# Nanobody mutations at the interface with a DUF2845 protein

## The starting design

The starting design is a 119-residue nanobody (VHH) modelled against a DUF2845 domain-containing protein from Marinobacterium lutimaris. All structures and binding effects described here are computed predictions, and none has been measured. Residues are numbered sequentially along each chain, without an antibody numbering scheme.

Target sequence: MKKALSAAIIAASLLAATQAHALRIDKPGGGSVLIDAGDSITKVRNTLGRPTAWDTAKVCKSPTRSSCRGDKAWGTRYQYQANGRTYIIDEYDGIVTQVEVLR

Starting nanobody: QVQLVESGGGLVQAGGSLRLSCAASGSIKEIIIMGWYRQAPGKQRELVAAIIRSGGTDYADSVKGRFTISRDNAKNTVYLQMNSLKPGDTAVYYCNLKADTPGGPEHYWGQGTQVTVSS

Structure prediction before any mutation:
Amino acid sequence: MKKALSAAIIAASLLAATQAHALRIDKPGGGSVLIDAGDSITKVRNTLGRPTAWDTAKVCKSPTRSSCRGDKAWGTRYQYQANGRTYIIDEYDGIVTQVEVLR
Amino acid sequence: QVQLVESGGGLVQAGGSLRLSCAASGSIKEIIIMGWYRQAPGKQRELVAAIIRSGGTDYADSVKGRFTISRDNAKNTVYLQMNSLKPGDTAVYYCNLKADTPGGPEHYWGQGTQVTVSS
């Protein structure tokens, strides 16, 4: 069974990642936390801590696991380093609306 | 900690104007987004206007052309100029700010200021 890790997403659609654009973080005491569109930005902060960078951006107003097909508005784009990868998390009004992995 | 103080609300006749102010103070590294939300009794809170540091703005469709958001970075203050007020603008108006703090980016809310527009 393939997990939707950032490395699996970068290994391309050919590997049929089951949770595209989701971020899984293993907890020190076992188990894991999934960060996905629809989550509170507070969950992201509690799981990943301070972002490595951030800026304002026109982001999707509604959670999506694909390209934004709805309205966009000024929100915040966060950069996080996790699992040896760079993640881009878009947030509008306290809610994660997109999660992308780079490299 | 960040504190927000709203002022400028009140009672006004339809067609009138009000200017809301919201001053931010406390442990702020950088203000990311400032904005105004409103909530009428029995309704969900809605965005009225938002402004980012570079001057980019968003407005609710219902207020476009009547309301103008602006900011004074030296005073950490956001303003909402409300012209051509209608009874439907009656609500509690909340200042909202997203700011970078020592603990990271956070959202902050004011206590709200009442705006009442009589016909």
């Amino acid at each position: 069974m393939k997990k939707a890790l950032s490395a699996a997403i970068i290994a391309a659609s050919l590997l049929a990642a089951t949770q595209a654009h989701a971020l899984r973080i293993d907890k020190p005491g076992g188990g894991s936390v999934l960060i996905d569109a629809g989550d509170s930005i507070t969950k992201v902060r509690n799981t990943l801590g301070r972002p490595t960078a951030w800026d304002t951006a026109k982001v999707c107003k509604s959670p999506t696991r694909s390209s934004c097909r709805g309205d966009k508005a000024w929100g915040t784009r966060y950069q996080y380093q996790a699992n040896g990868r760079t993640y881009i998390i878009d947030e509008y009004d306290g809610i994660v609306t997109q999660v992308e992995v780079l490299r | 900690q960040v504190q927000l103080v709203e002022s400028g609300g009140g009672l006004v006749q339809a067609g009138g104007s009000l200017r809301l102010s919201c001053a931010a103070s406390g442990s702020i590294k950088e203000i990311i987004i400032m904005g105004w939300y409103r909530q009428a009794p029995g309704k969900q809170r809605e965005l009225v206007a938002a402004i980012i540091r570079s001057g980019g703005t968003d407005y609710a469709d219902s207020v476009k052309g009547r309301f103008t958001i602006s900011r004074d970075n030296a005073k950490n203050t956001v303003y909402l100029q409300m012209n051509s007020l209608k009874p439907g603008d009656t609500a509690v108006y909340y200042c909202n700010l997203k700011a970078d703090t020592p603990g990271g980016p956070e959202h902050y809310w004011g206590q709200g200021t009442q705006v009442t527009v009589s016909s």

The nanobody sits against the target's strands and neighboring loops. From CDR1, Ile32 and Ile33 rest on target Trp54 and Gly75, while Lys29 lies near the like charge of target Arg50. In CDR2, Ile52 lies against target Thr56 and Trp74, and Asp58 pairs with target Lys58. Framework Tyr37 hydrogen-bonds to target Asp93.

CDR3 forms salt bridges from Lys98, Asp100 and Glu106 to target Glu91, Arg50 and Arg45, respectively. Its Pro105 nestles against target Pro51, Trp54 and Tyr78, and its His107 hydrogen-bonds to target Glu91.

Each variant is made from, and compared with, the best design so far, called the template.

## CDR contacts across the target's strands

G56H, in CDR2, is predicted to be harmful. Binder Gly56 only grazes target Trp74, and with histidine there the model cannot place the nanobody reliably. The ring may lack room, or the loop may depend on glycine's flexibility.

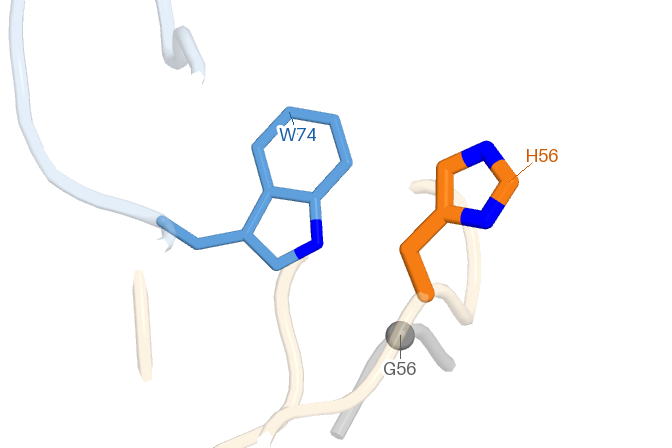
G56H beside target Trp74, with the old side chain in gray, the new one in orange and target residues in blue. These views use one predicted model apiece and draw its polar contacts as dashes; the text follows the consensus of the predictions, so the two can differ.

With G56S and P105A together, predicted affinity decreases sharply. No dependable binding mode emerges. Alanine offers less surface than binder Pro105 to target Pro51, Trp54 and Tyr78, and it frees the backbone that hydrogen-bonds to target Arg45. That could explain the loss, but the serine near target Trp74 may also contribute.

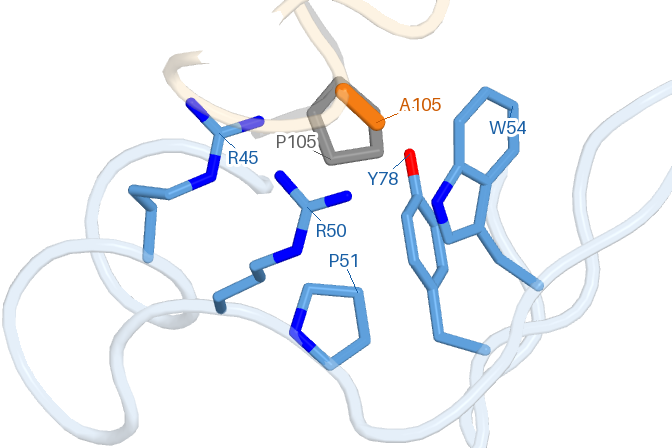
P105A with target Arg45, Arg50, Pro51, Trp54 and Tyr78.

The combination of I32K and K98R is predicted to be harmless, with no clear gain, so the template stays. Binder Lys32 keeps isoleucine's contact with target Trp54 and adds a salt bridge to target Asp55, while binder Ile33 picks up target Thr56. Binder Arg98, however, only brushes target Thr76 and Glu91, giving up lysine's hydrogen bonds and salt bridge. The gains and losses may cancel.

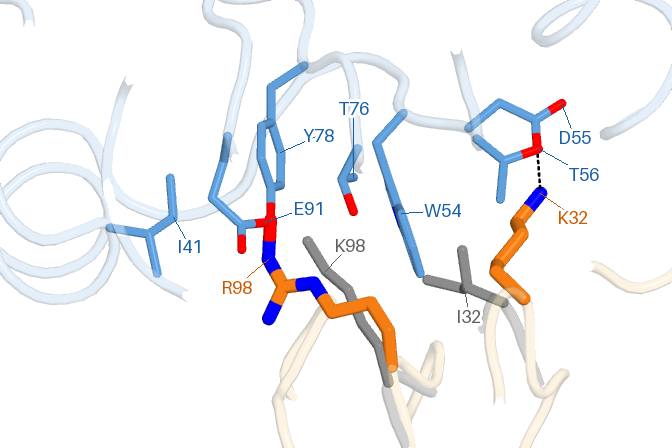
K98R and I32K, with the old binder laid onto the new pose, near target Trp54, Asp55, Thr76, Tyr78 and Glu91.

The variant carrying I33L and I52G is a much poorer predicted binder. Its position on the target is uncertain. Glycine removes the binder side chain that covers target Thr56 and Trp74, and leucine changes the shape presented to target Gly75. Lost nonpolar packing is a plausible cause, though the two effects cannot be separated.

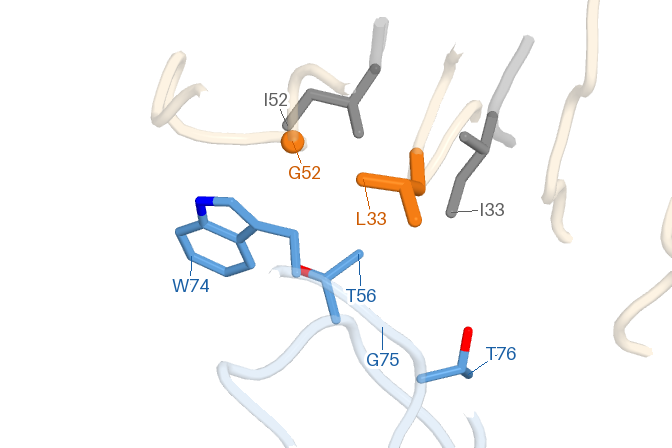
I33L and I52G with target Thr56, Trp74, Gly75 and Thr76.

Pairing D58S with P105L is predicted to be very harmful. The model finds no convincing placement. Binder Asp58 normally lies against target Ala73 and Trp74, bonds to the latter's backbone and pairs with target Lys58, a salt bridge that serine cannot make. Leucine is nonpolar but may fit poorly where binder Pro105 meets target Trp54 and Tyr78.

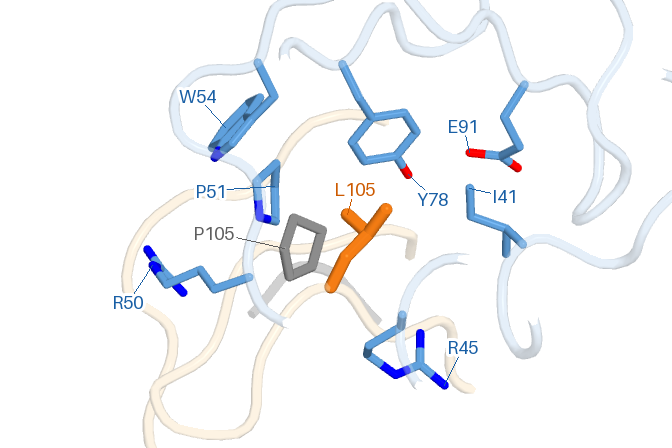
P105L, with the variant laid onto the earlier design's pose, near target Pro51, Trp54 and Tyr78.

## CDR3 near target Arg45, Arg50 and Glu91

G104D is predicted to bind more weakly. Binder Gly104 makes only glancing contact with target Arg50. Although an acid might seem suited to this basic neighborhood, the variant has no reliable pose, which suggests that space or backbone geometry matters more here than charge.

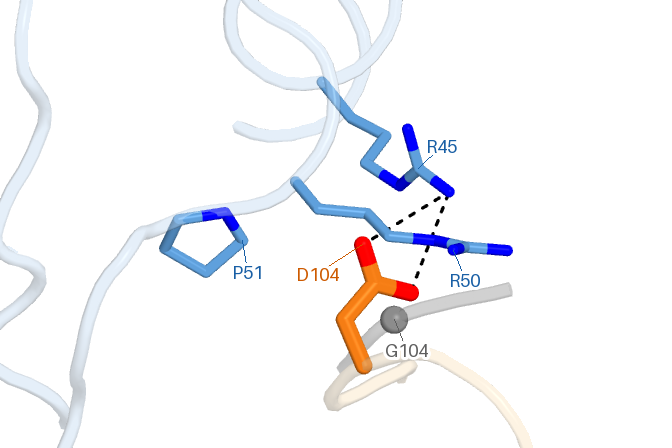
G104D with target Arg45, Arg50 and Pro51.

Predicted affinity decreases steeply with K98Y. Binder Lys98 hydrogen-bonds to target Thr76 and Tyr78 and pairs with target Glu91, whereas the tyrosine variant cannot be placed with confidence. A bulky, rigid ring probably cannot present its polar group to this cluster.

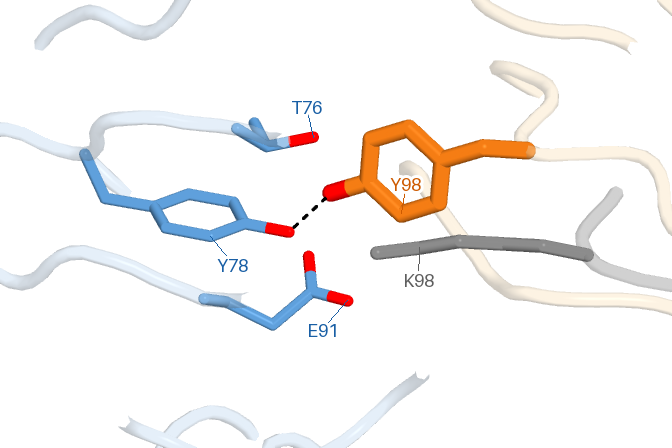
K98Y with target Thr76, Tyr78 and Glu91.

K98R alone leaves predicted affinity essentially unchanged and is not adopted. Binder Arg98 reproduces the hydrogen bonds to target Thr76 and Tyr78 and the salt bridge to target Glu91. It loses the packing against Thr76, while binder Ile33 again reaches target Thr56. Arginine can evidently serve this polar site, despite its loose contact when paired with I32K.

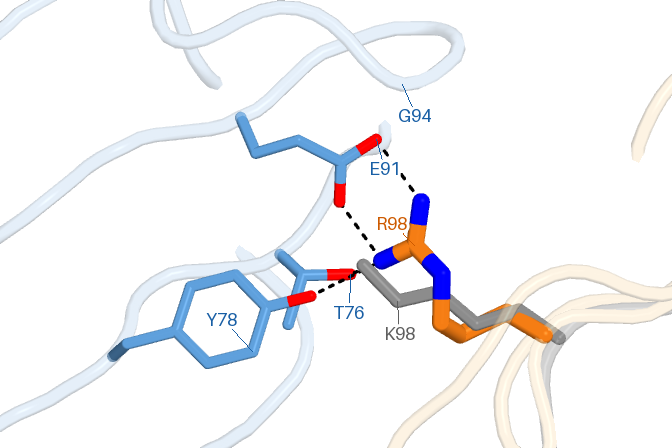
K98R with target Thr76, Tyr78, Glu91 and Gly94.

Together, P102L and P105R give a far poorer predicted binder. The complex is not modelled convincingly. Binder Pro102 scarcely meets target Arg50, but Pro105 is well packed, and arginine would bring a long, charged chain to target Pro51, Trp54 and Tyr78. Losing both prolines may also loosen CDR3.

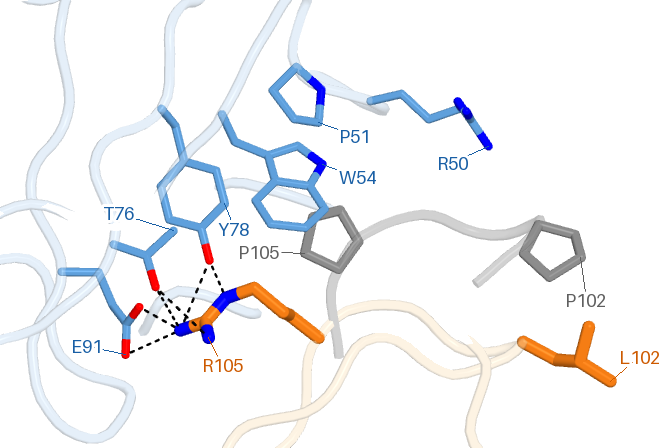
P105R and P102L near target Arg50, Pro51, Trp54 and Tyr78.

## Charged positions in CDR2 and CDR3

The D58Y and K98N variant is predicted to bind much more weakly. It has no trustworthy pose. The mutations remove the binder's salt bridges to target Lys58 and Glu91, and tyrosine adds bulk beside target Ala73 and Trp74. This variant alone cannot show which change matters.

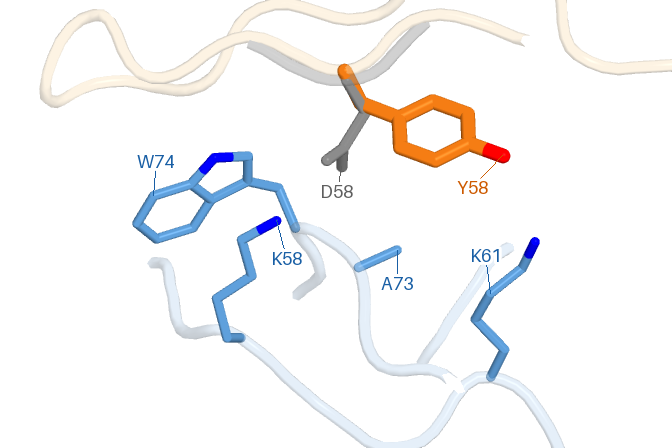
D58Y, with the variant laid onto the earlier design's pose, near target Lys58, Lys61, Ala73 and Trp74.

With G103K and E106D, predicted affinity increases, and this variant becomes the template. Binder Lys103, like the glycine before it, only skims target Arg45 and Arg50. Binder Asp106 keeps the salt bridge to target Arg45 without glutamate's packing against it, and binder Lys98 loses its packing on target Thr76. These contacts do not explain the gain, and neither mutation can be credited alone.

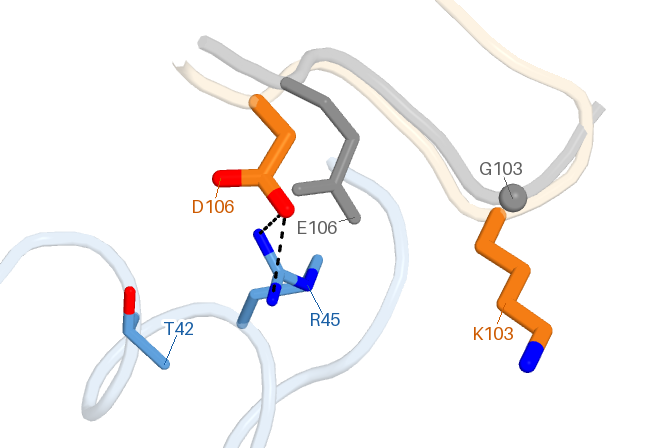
E106D and G103K with target Thr42 and Arg45.

Adding I52R and G104R to this template is predicted to be very harmful. The nanobody's placement becomes uncertain. One arginine replaces the nonpolar contact with target Thr56 and Trp74, and the other puts bulk and positive charge near target Arg50. Either could be disruptive.

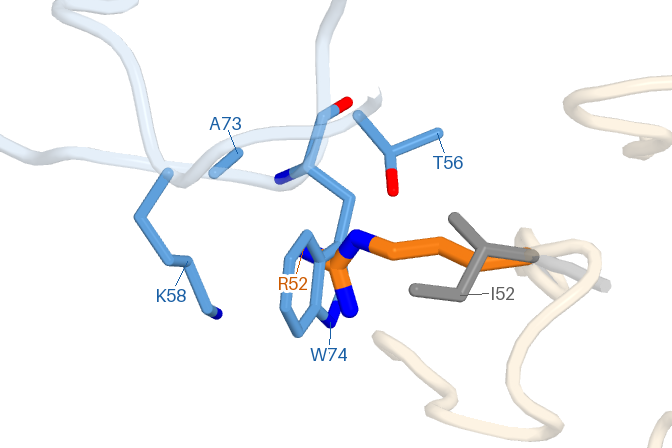
I52R, with the variant laid onto the earlier design's pose, near target Thr56, Lys58, Ala73 and Trp74.

K98N on its own is predicted to be helpful, and it joins G103K and E106D in the template. Binder Asn98 keeps the hydrogen bonds to target Thr76 and Tyr78 and replaces the salt bridge to target Glu91 with a hydrogen bond. Elsewhere, the backbone of binder Pro102 now bonds to target Arg50, and binder Asp106 contacts and hydrogen-bonds to target Thr42.

The shorter side chain may let CDR3 settle more closely, and a positive charge appears dispensable here. This points to D58Y as the likelier problem in the earlier pair, although the templates differ.

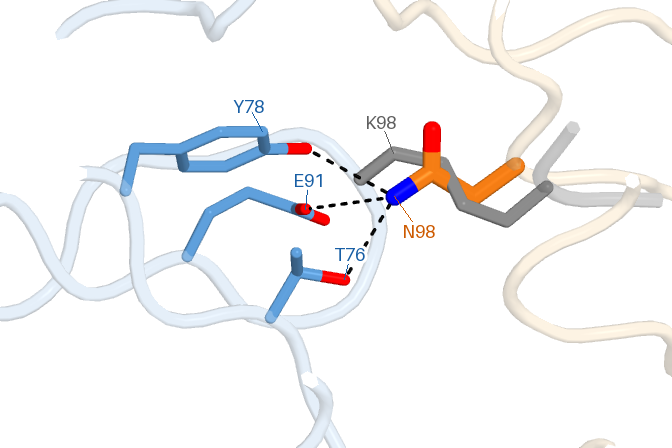
K98N with target Thr76, Tyr78 and Glu91.

## Packing positions and the CDR3 backbone

I33A combined with I52V yields a much poorer predicted binder. Binder Val52 still lies against target Thr56 and Trp74, but Ala33 no longer keeps isoleucine's hold on target Thr56 and Gly75. Binder Asn98 loses its bonds to target Tyr78 and Glu91, and binder Pro102 its bond to target Arg50. A new salt bridge from binder Arg53 to target Asp55 apparently does not compensate. The pattern suggests that Ile33 helps position the whole interface, though it is not tested alone.

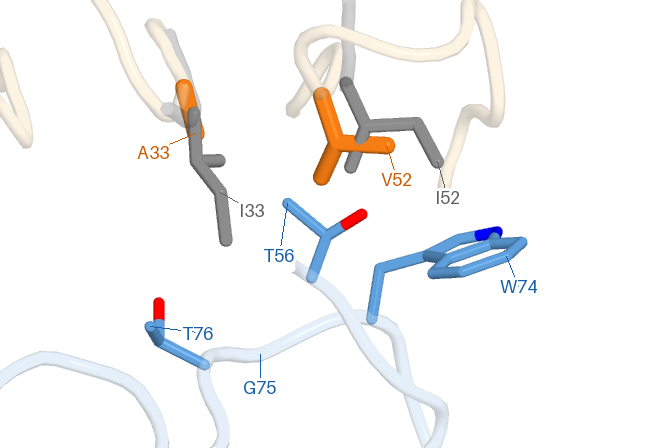
I52V and I33A with target Thr56, Trp74, Gly75 and Thr76.

G104E is predicted to bind far more weakly. In the template, binder Gly104 lightly touches target Arg45 and Arg50, and glutamate leaves no well-defined complex. As with aspartate, complementary charge seems unable to offset adding a side chain here.

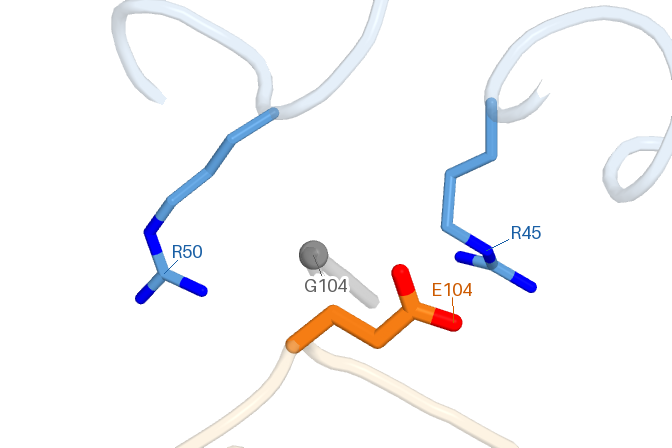
G104E with target Arg45 and Arg50.

Predicted affinity decreases when E30L and I33L are combined. In the template, binder Glu30 rests on target Trp54 and pairs with target Lys3, and leucine keeps only the packing. Binder Leu33 still meets target Gly75 but trades target Thr56 for Trp74, while binder Ile32 takes up Thr56. The lost salt bridge, the shifted packing or both may be responsible.

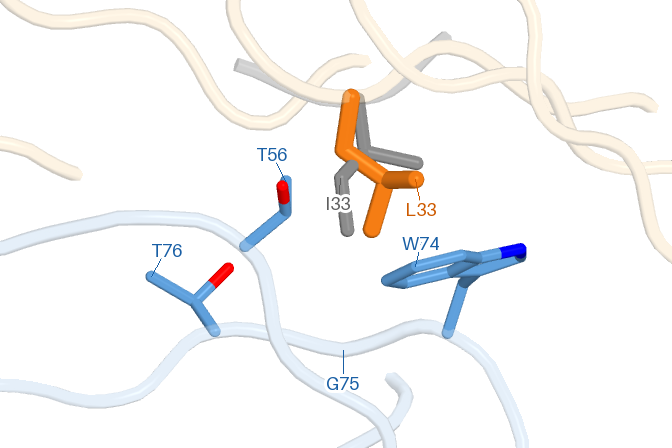
I33L with target Thr56, Trp74, Gly75 and Thr76.

## The resulting design

The best design carries K98N, G103K and E106D, all in CDR3. It is a far better predicted binder than the starting design, and its interface is modelled with moderate confidence.

Final nanobody: QVQLVESGGGLVQAGGSLRLSCAASGSIKEIIIMGWYRQAPGKQRELVAAIIRSGGTDYADSVKGRFTISRDNAKNTVYLQMNSLKPGDTAVYYCNLNADTPKGPDHYWGQGTQVTVSS

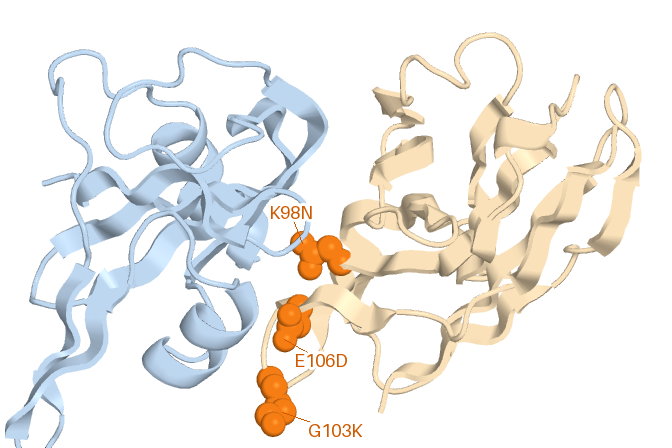
The whole final complex, with the target in pale blue, the binder in pale orange and side chains that differ from the start as orange spheres.

## What the predictions favor against this target

The predictions favor close nonpolar packing on the target's strands: binder Ile33 on target Thr56 and Gly75, Ile52 on target Thr56 and Trp74, and Pro105 on target Pro51, Trp54 and Tyr78. Every variant altering these residues is predicted to bind more weakly, although each carries a second mutation.

Target Thr76, Tyr78 and Glu91 call for a hydrogen-bonding side chain at binder position 98. Asparagine does best, lysine and arginine are comparable, and tyrosine is disfavored.

The target's basic residues are met by acids in the best model, with binder Glu30, Asp58, Asp100 and Asp106 pairing with target Lys3, Lys58, Arg50 and Arg45, respectively. Asp106 is favored in combination with Lys103. Binder Asp100, Tyr37 and His107 also support the modelled interface but are never varied.

The predictions argue against shrinking the packing residues, removing the acid at binder position 58, or replacing binder Gly56 or Gly104. At position 104, even a charge complementary to the nearby target arginines lowers predicted affinity.